# Mutating a nanobody against a WYL domain-containing protein

The target is a WYL domain-containing protein from Ohtaekwangia, possibly a single domain of it: MMTFHEKLSILNIMKEARQSIELTYNKRQVVQKCQIVQVINNEYIIIRQRKSFFSNVRAFLSIDAVDDIKID

The starting binder is a nanobody, numbered sequentially along its chain: EVQLVESGGGLVQPGGSLRLSCAASGYSVSDIDDGWYRQAPGKGREFVAAILVSGRTLYADSVKGRFTISRDNSKNTVYLQMNSLRAEDTAVYYCAAFLNSGGFTRYWGQGTQVTVSS

Here is the predicted structure of the unmutated complex.
Amino acid sequence: MMTFHEKLSILNIMKEARQSIELTYNKRQVVQKCQIVQVINNEYIIIRQRKSFFSNVRAFLSIDAVDDIKID
Amino acid sequence: EVQLVESGGGLVQPGGSLRLSCAASGYSVSDIDDGWYRQAPGKGREFVAAILVSGRTLYADSVKGRFTISRDNSKNTVYLQMNSLRAEDTAVYYCAAFLNSGGFTRYWGQGTQVTVSS
């Protein structure tokens, strides 16, 4: 199980790397092929998911609710 | 002053192995998250692997099962063991330190060339 500090470290590393990842969020939600755009106040993230070749969707998520991070 | 010095790159045949070293100064590798990135000609940099202060390791999907990151606190050095090398692993490999002091900051080494060619 990841500690909060580990989650924060991983998310910052993935943001800086512009790395595509998969998040497990709120135990059940799988957020596929997203990139971290911003880490806010060490509490929240803004992510971007590519929906099509020409469009992306952004979401605002609580870091506390991130359960797992898989690197693509 | 943070300094990272990579070494261990070279020319190797497909299927071969190399071990990269990143000698760190200005911080203790036990206190900071460290990692490796790579950049092939004409491409952007790509995450390869990281080792967190906790000892947790992270790998890009393209290298899982072939590459192993580790550290030796007594030598203040981070290693990347690369096995089963492929042509697509050809790149300059950079060591990185991920400092979270007043903001998230990344330091790079100079890079070491890895060429996988038959």

Nothing here comes from a binding measurement; every structure and every effect is a computed prediction.

1. Is R56G predicted to enhance affinity, harm it or leave it alone? Harm it, badly, compared with the reference, meaning the best design so far and for now the starting nanobody. Arg56, in the binder's CDR2 loop, lies against Glu6 on the target's helix and forms a salt bridge with it. Glycine keeps no lasting contact, so the likely cost is both the charge pairing and the packing. Arg56 stays.

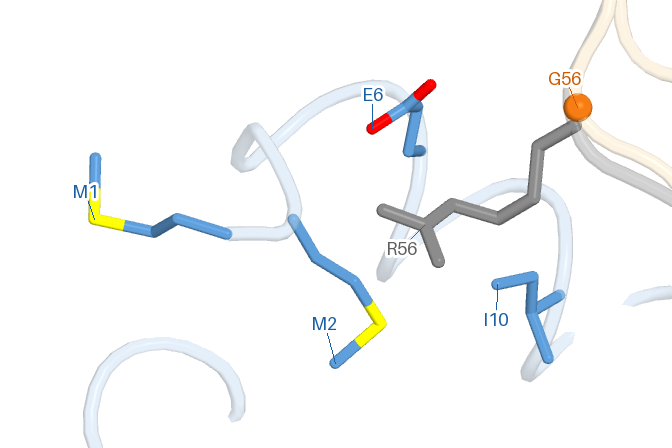
R56G near target Met1, Met2, Glu6 and Ile10, with the old side chain gray, the new one orange and target residues blue. Dashes in these pictures mark polar contacts in a single prediction; a bond that most other predictions lack is treated as absent in the text.

2. True or false: the L52F variant is predicted to bind less tightly than the reference. True, much less tightly. In CDR2, Leu52 rests against target Glu6 and Ile10, whereas phenylalanine meets Ser9 and Ile10. Binder Asn100 picks up target Leu8, but binder Ser54 loses its packing with Glu6, and framework Asp61 loses its backbone hydrogen bond to target Asp72. The ring may be too bulky to let its neighbors settle, and it is dropped.

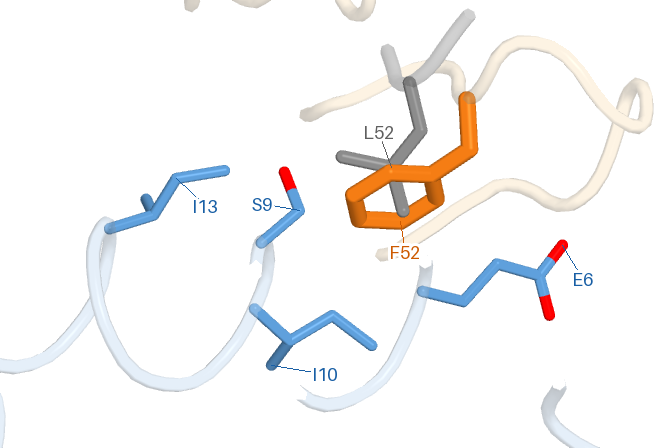
L52F with target Glu6, Ser9, Ile10 and Ile13.

3. Does predicted binding get better or worse with F98L? Worse, most likely. Both side chains at this CDR3 position touch target Ile13. With leucine, binder Arg56 gains target Ile10 and binder Asn100 hydrogen-bonds to target Ser9, but the salt bridge to Glu6 breaks. Framework Tyr37 and Phe47 also lose target Ala17 and Ile71, respectively. An aromatic ring may seat the helix better, so Phe98 remains.

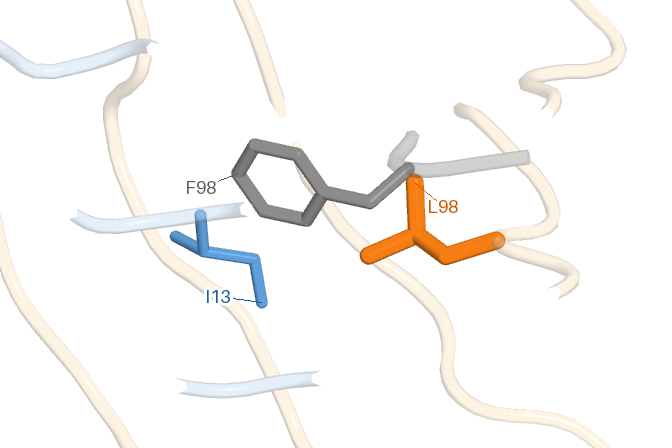
L98 in place of F98 beside target Ile13.

4. Suppose I'm deciding whether to order the variant with S54N and L58S. Should I expect better or worse binding? Far worse. In the reference's CDR2, Ser54 hydrogen-bonds to target Glu6, and Leu58 covers target Ile10 and Ile71. The variant has no reliably modelled position on the target, so its contacts are unknown. Losing hydrophobic cover is a plausible cause, but this pair cannot separate the mutations. Neither is kept.

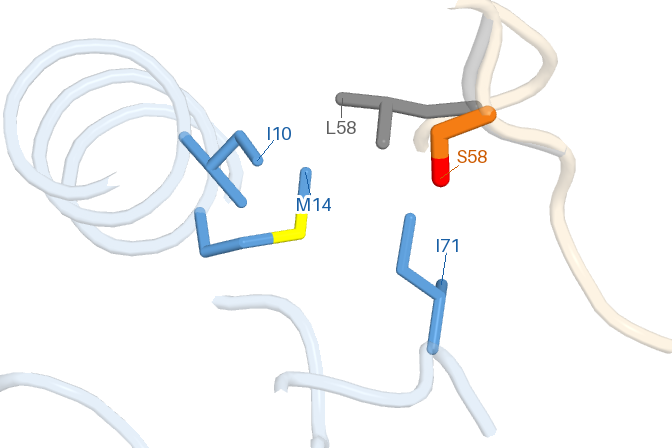
L58S, with the variant laid onto the earlier design's pose, near target Ile10, Met14 and Ile71.

5. How would you classify the predicted effect of R106I on affinity? Detrimental. Arg106 in CDR3 leans against target Glu16, and isoleucine does the same. The mutation removes a positive charge near an acidic residue, but the contacts themselves don't explain the drop. The reference keeps arginine.

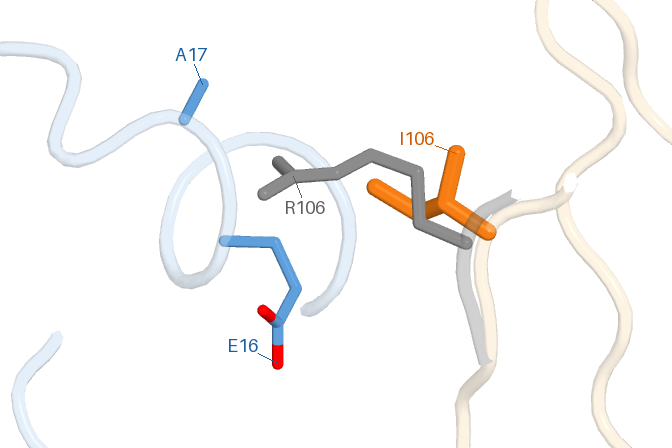
R106I beside target Glu16 and Ala17.

6. True or false: L58N weakens predicted binding. True, and by a wide margin. With this mutation alone, the nanobody again finds no dependable placement. Leucine's partners, target Ile10 on the helix and Ile71 on a strand, offer greasy side chains that cannot satisfy an amide's hydrogen bonds. Together with trial 4, this suggests that position 58 needs to be hydrophobic. Asparagine is discarded.

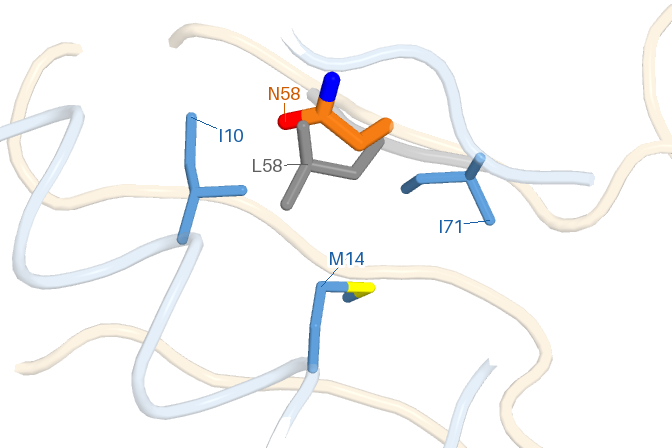
L58N, with the variant laid onto the earlier design's pose, near target Ile10, Met14 and Ile71.

7. Can you tell me which way S30G moves predicted binding? Toward better, most likely. Neither serine nor glycine at this CDR1 position makes a persistent contact with the target, so the interface offers no explanation. Glycine allows backbone angles that other residues resist and might ease the loop's shape, though that is a guess. The S30G variant becomes the reference.

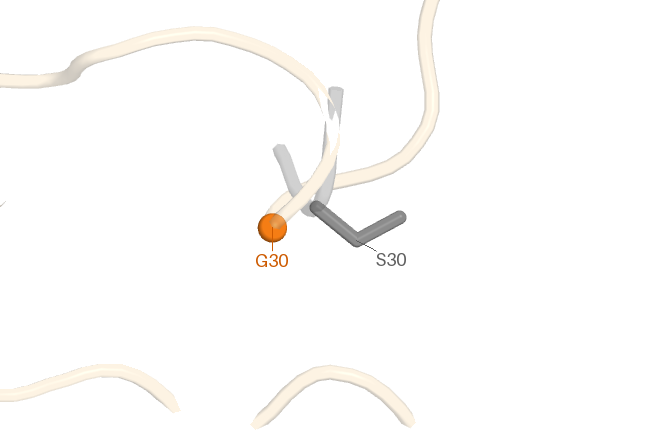
S30G, with no target residue close enough to be drawn.

8. If I order the D33L variant, is it expected to bind better or worse than the reference? Worse; predicted binding drops sharply. Asp33 in CDR1 hydrogen-bonds to target Ser9, while the leucine variant cannot be placed on the target with confidence. A branched hydrocarbon may fit poorly beside that hydroxyl or disturb the loop, so the missing bond need not be the cause. Asp33 is retained.

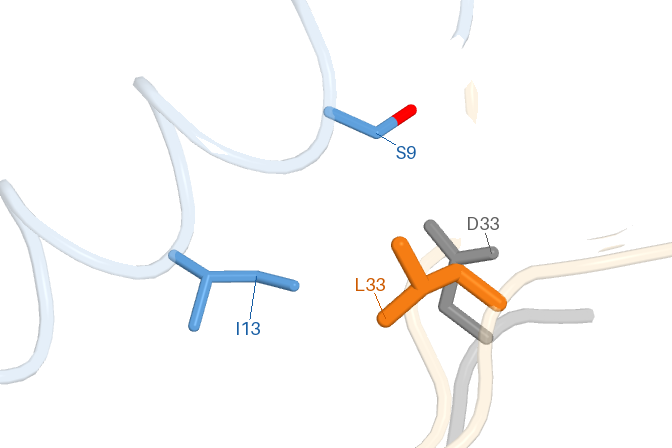
D33L near target Ser9 and Ile13.

9. Enhancing, neutral or detrimental: what is the prediction for S54Y? Detrimental. The binder's small Ser54 tucks against target Glu6 and hydrogen-bonds to it. Tyrosine gives up both contacts and only grazes target His5. It still has a hydroxyl, but the ring probably holds it too far out to reach the carboxylate. Serine stays.

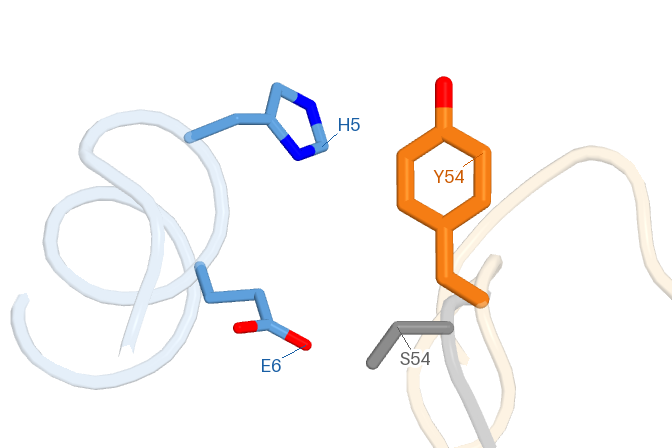
S54Y beside target His5 and Glu6.

10. True or false: combining Y59L and F104S loosens predicted binding. False; it is roughly equal. Position 59 in CDR2 just brushes target Ile71 with either side chain. Phe104 in CDR3 covers target Asn12, Ile13 and Glu16, whereas serine only skims Glu16. Meanwhile, binder Lys64 gains a hydrogen bond to the backbone of Ile71. Either the ring matters less than its contacts suggest or other changes compensate. The reference is unchanged.

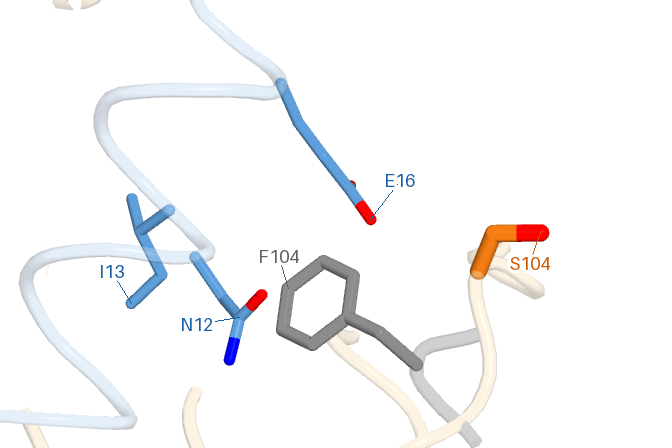
F104S with target Asn12, Ile13 and Glu16.

11. Do S54H and R56Y together make predicted binding better or worse? Much worse, most likely. Histidine lies only loosely near target His5 and Glu6, without serine's hydrogen bond. Tyrosine spreads over target Met2, Glu6 and Ile10 but cannot replace arginine's salt bridge, and binder Asp61 lets go of target Asp72. Extra packing seems a poor trade for the polar bonds to Glu6, although the loss cannot be divided between the mutations. Both are dropped.

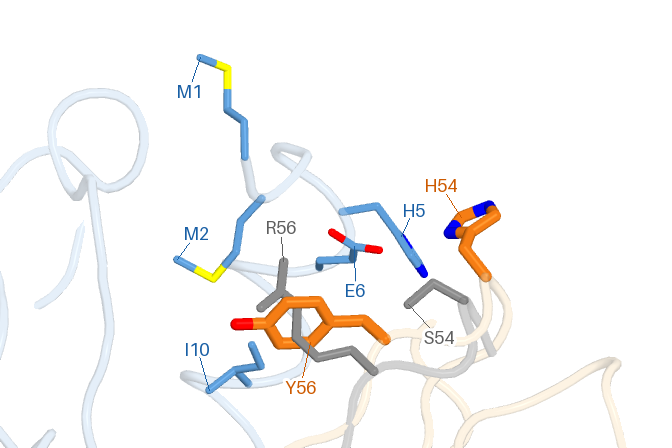
S54H and R56Y with target Met1, Met2, His5, Glu6 and Ile10.

12. I'm considering the F98V variant; how should it compare with the reference? Worse; predicted binding falls. The binder's Phe98 sits firmly against target Ile13, which the shorter valine hardly reaches. Binder Asn100 gains a hydrogen bond to target Asn12, but binder Tyr37 loses target Ala17, as it did with leucine. Being hydrophobic is apparently not enough here, and Phe98 stays.

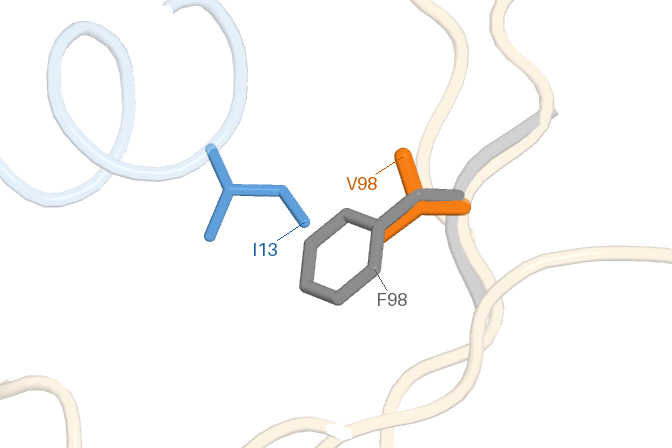
F98V beside target Ile13.

13. Where does R56N fall in predicted affinity: enhancing, neutral or detrimental? Strongly detrimental. Asparagine still hydrogen-bonds to target Glu6, but the salt bridge is gone, and binder Ser54 no longer nestles against that glutamate. A short, neutral amide appears unable to stand in for arginine's reach and charge, so the reference holds.

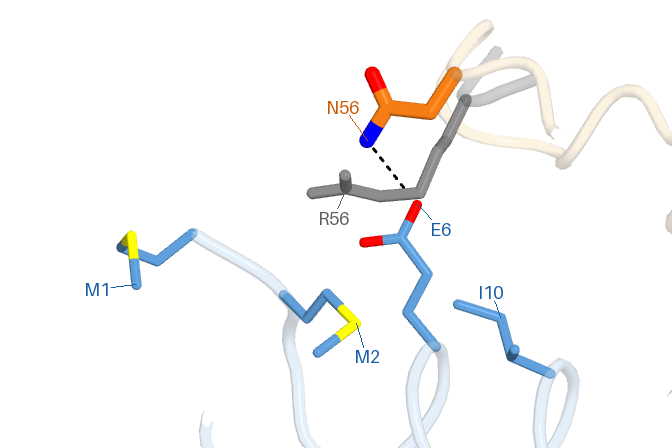
R56N with target Met1, Met2, Glu6 and Ile10.

14. True or false: L52F, now on the Gly30 background, is predicted to bind less tightly than the reference. True, far less tightly. Phenylalanine keeps leucine's contacts with target Glu6 and Ile10 and adds Ser9, while binder Arg56 reaches target Met2 and the backbone of Met1. Yet the losses of trial 2 recur: binder Ser54's packing with Glu6 and binder Asp61's backbone bond to target Asp72. The repetition supports the idea of crowding, and Leu52 remains.

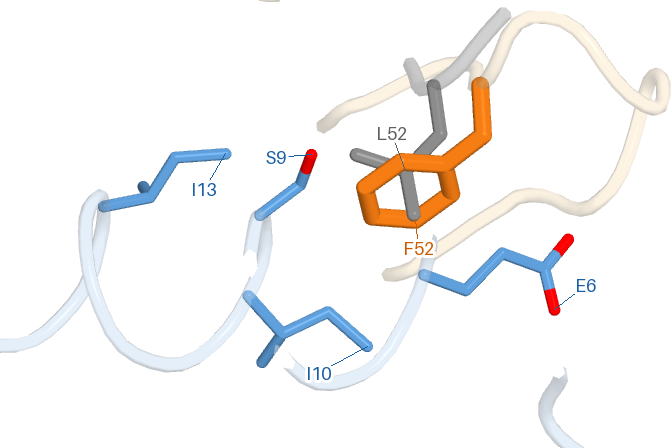
L52F with target Glu6, Ser9, Ile10 and Ile13.

15. Can you tell me whether F98Y with R106T helps or hurts predicted binding? Most likely neither. Tyrosine preserves the contact with target Ile13, consistent with a preference for an aromatic ring at 98. Arg106 forms a salt bridge with target Glu16 in this reference, and threonine retains only a glancing contact. That bridge may be dispensable, unless tyrosine offsets its loss. Neither mutation is carried forward.

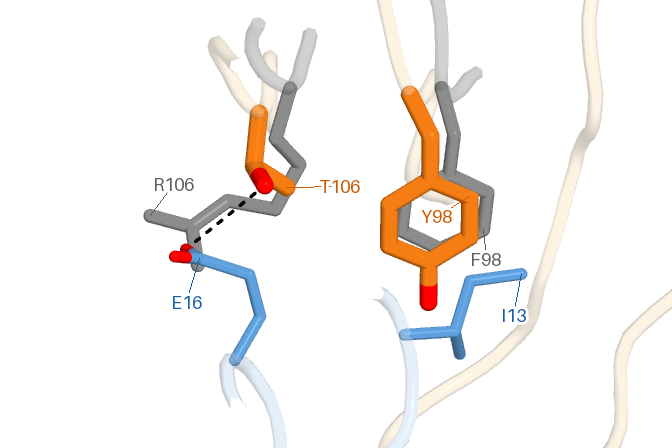
F98Y and R106T with target Ile13 and Glu16.

16. Before ordering the L58V variant, should I expect it to bind better or worse? Better; predicted binding improves. Valine keeps leucine's hydrophobic contacts with target Ile10 and Ile71. Elsewhere, binder Leu52 gains target Ser9, binder Arg56 gains target Met2, and binder Arg106 hydrogen-bonds to the backbone of target Glu16. Valine may let the surfaces settle a little differently while keeping this patch nonpolar. This variant is the new reference.

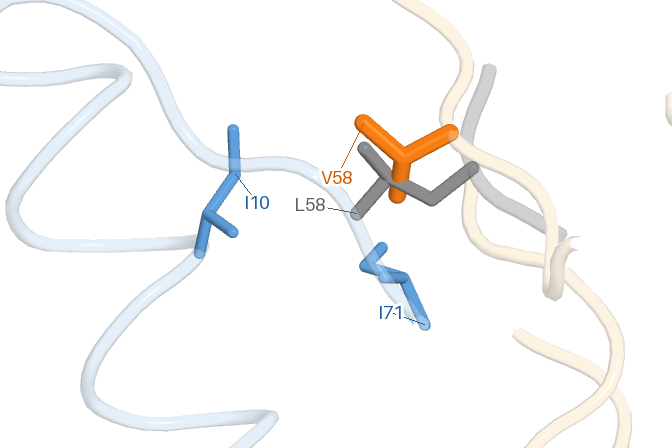
L58V with target Ile10 and Ile71.

17. How would you class the predicted effect of V58F plus N100Q? Enhancing. Phenylalanine holds target Ile10 and Ile71 and extends the hydrophobic contact to Met2. In CDR3, Asn100 only brushed target Asn12; the longer glutamine hydrogen-bonds to it, lies against target Ser9 and bonds to that serine's backbone. The binder gives up Asp33's hydrogen bond to Ser9, Leu52's contact with Ile10 and Arg106's bond to the target's Glu16 backbone. Either mutation could account for the gain, and both enter the reference.

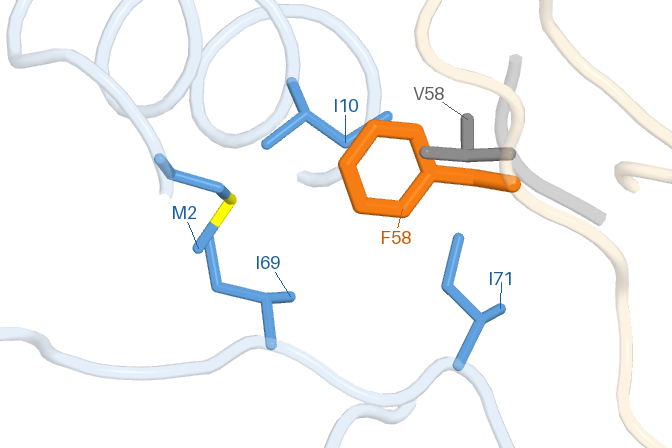
V58F with target Met2, Ile10, Ile69 and Ile71.

18. True or false: L52I with R56V is predicted to weaken binding. True, greatly. Isoleucine meets target Glu6 and Ser9 just as leucine does. Valine still touches Glu6 but loses arginine's salt bridge, its contact with target Met2 and its hydrogen bond to the backbone of target Met1. Binder Asp33 regains its bond to Ser9. Earlier trials make the missing arginine the likelier cause, though L52I is untested alone. Neither is kept.

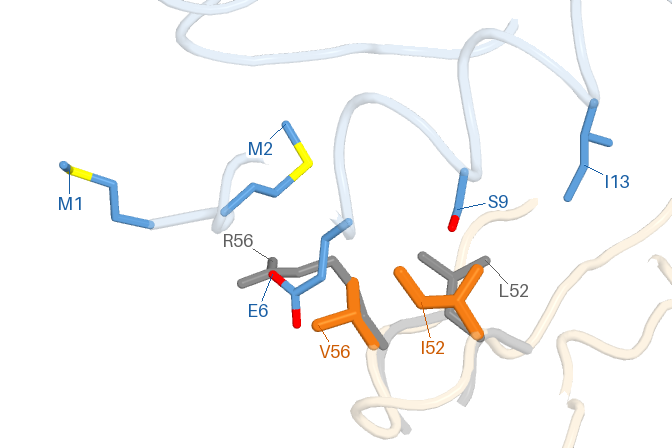
L52I and R56V with target Met1, Met2, Glu6, Ser9 and Ile13.

19. Does predicted binding get worse or better with S28T? Neither, most likely. This CDR1 position has no sustained contact with the target as serine or threonine, so an added methyl group presumably has little to act on. The reference keeps Ser28.

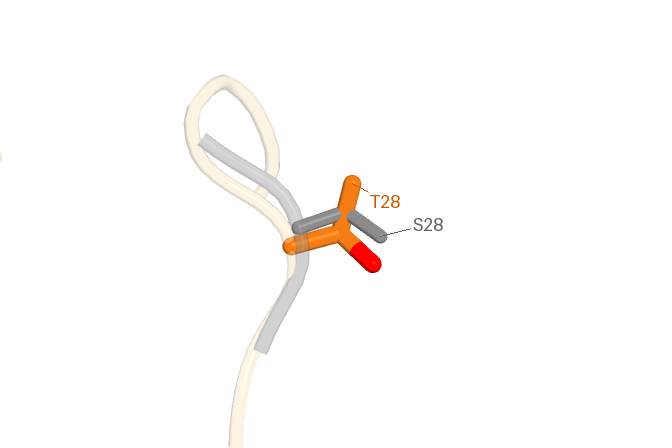
S28T, with no target residue near enough to be drawn.

The best design overall comes from trial 17 and differs from the start by S30G, L58F and N100Q. It is predicted to bind far better than the starting nanobody, with a confidently modelled interface.

Its sequence is: EVQLVESGGGLVQPGGSLRLSCAASGYSVGDIDDGWYRQAPGKGREFVAAILVSGRTFYADSVKGRFTISRDNSKNTVYLQMNSLRAEDTAVYYCAAFLQSGGFTRYWGQGTQVTVSS

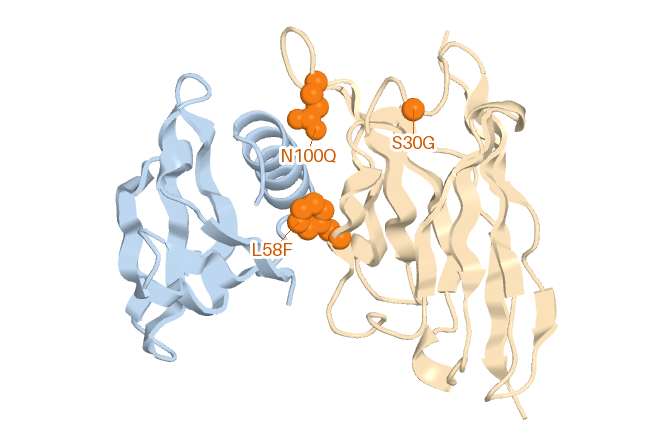
The whole final complex, with the target pale blue, the binder pale orange and the side chains that differ from the start as orange spheres.

So what does this target want from a binder? The predictions favor a long, positive side chain and a small hydrogen-bonding one around target Glu6, supplied by binder Arg56 and Ser54. Every variant lacking either fares worse. Beside them, they favor leucine at 52 over a bulky ring.

They also favor hydrophobic cover for the target's helix and neighboring strand. Binder position 58 takes valine or phenylalanine against Ile10 and Ile71, and position 98 does best with an aromatic ring against Ile13. In the final model, framework Phe47 covers target Ile13, Met14 and Ile71, Tyr37 meets target Ala17, and Asp61 makes backbone hydrogen bonds with target Ile71 and Asp72, though none of these three was mutated.

The favored design also has Gln100 reaching target Ser9 and Asn12, a benefit never separated from that of Phe58, and Gly30, which helps for no visible reason. Binder positions 104 and 106 tolerate small polar residues in the pairs tested. The predictions argue against replacing Arg56, putting large side chains at 52 or 54, making 58 polar, and placing leucine at 33, leucine or valine at 98, or isoleucine at 106.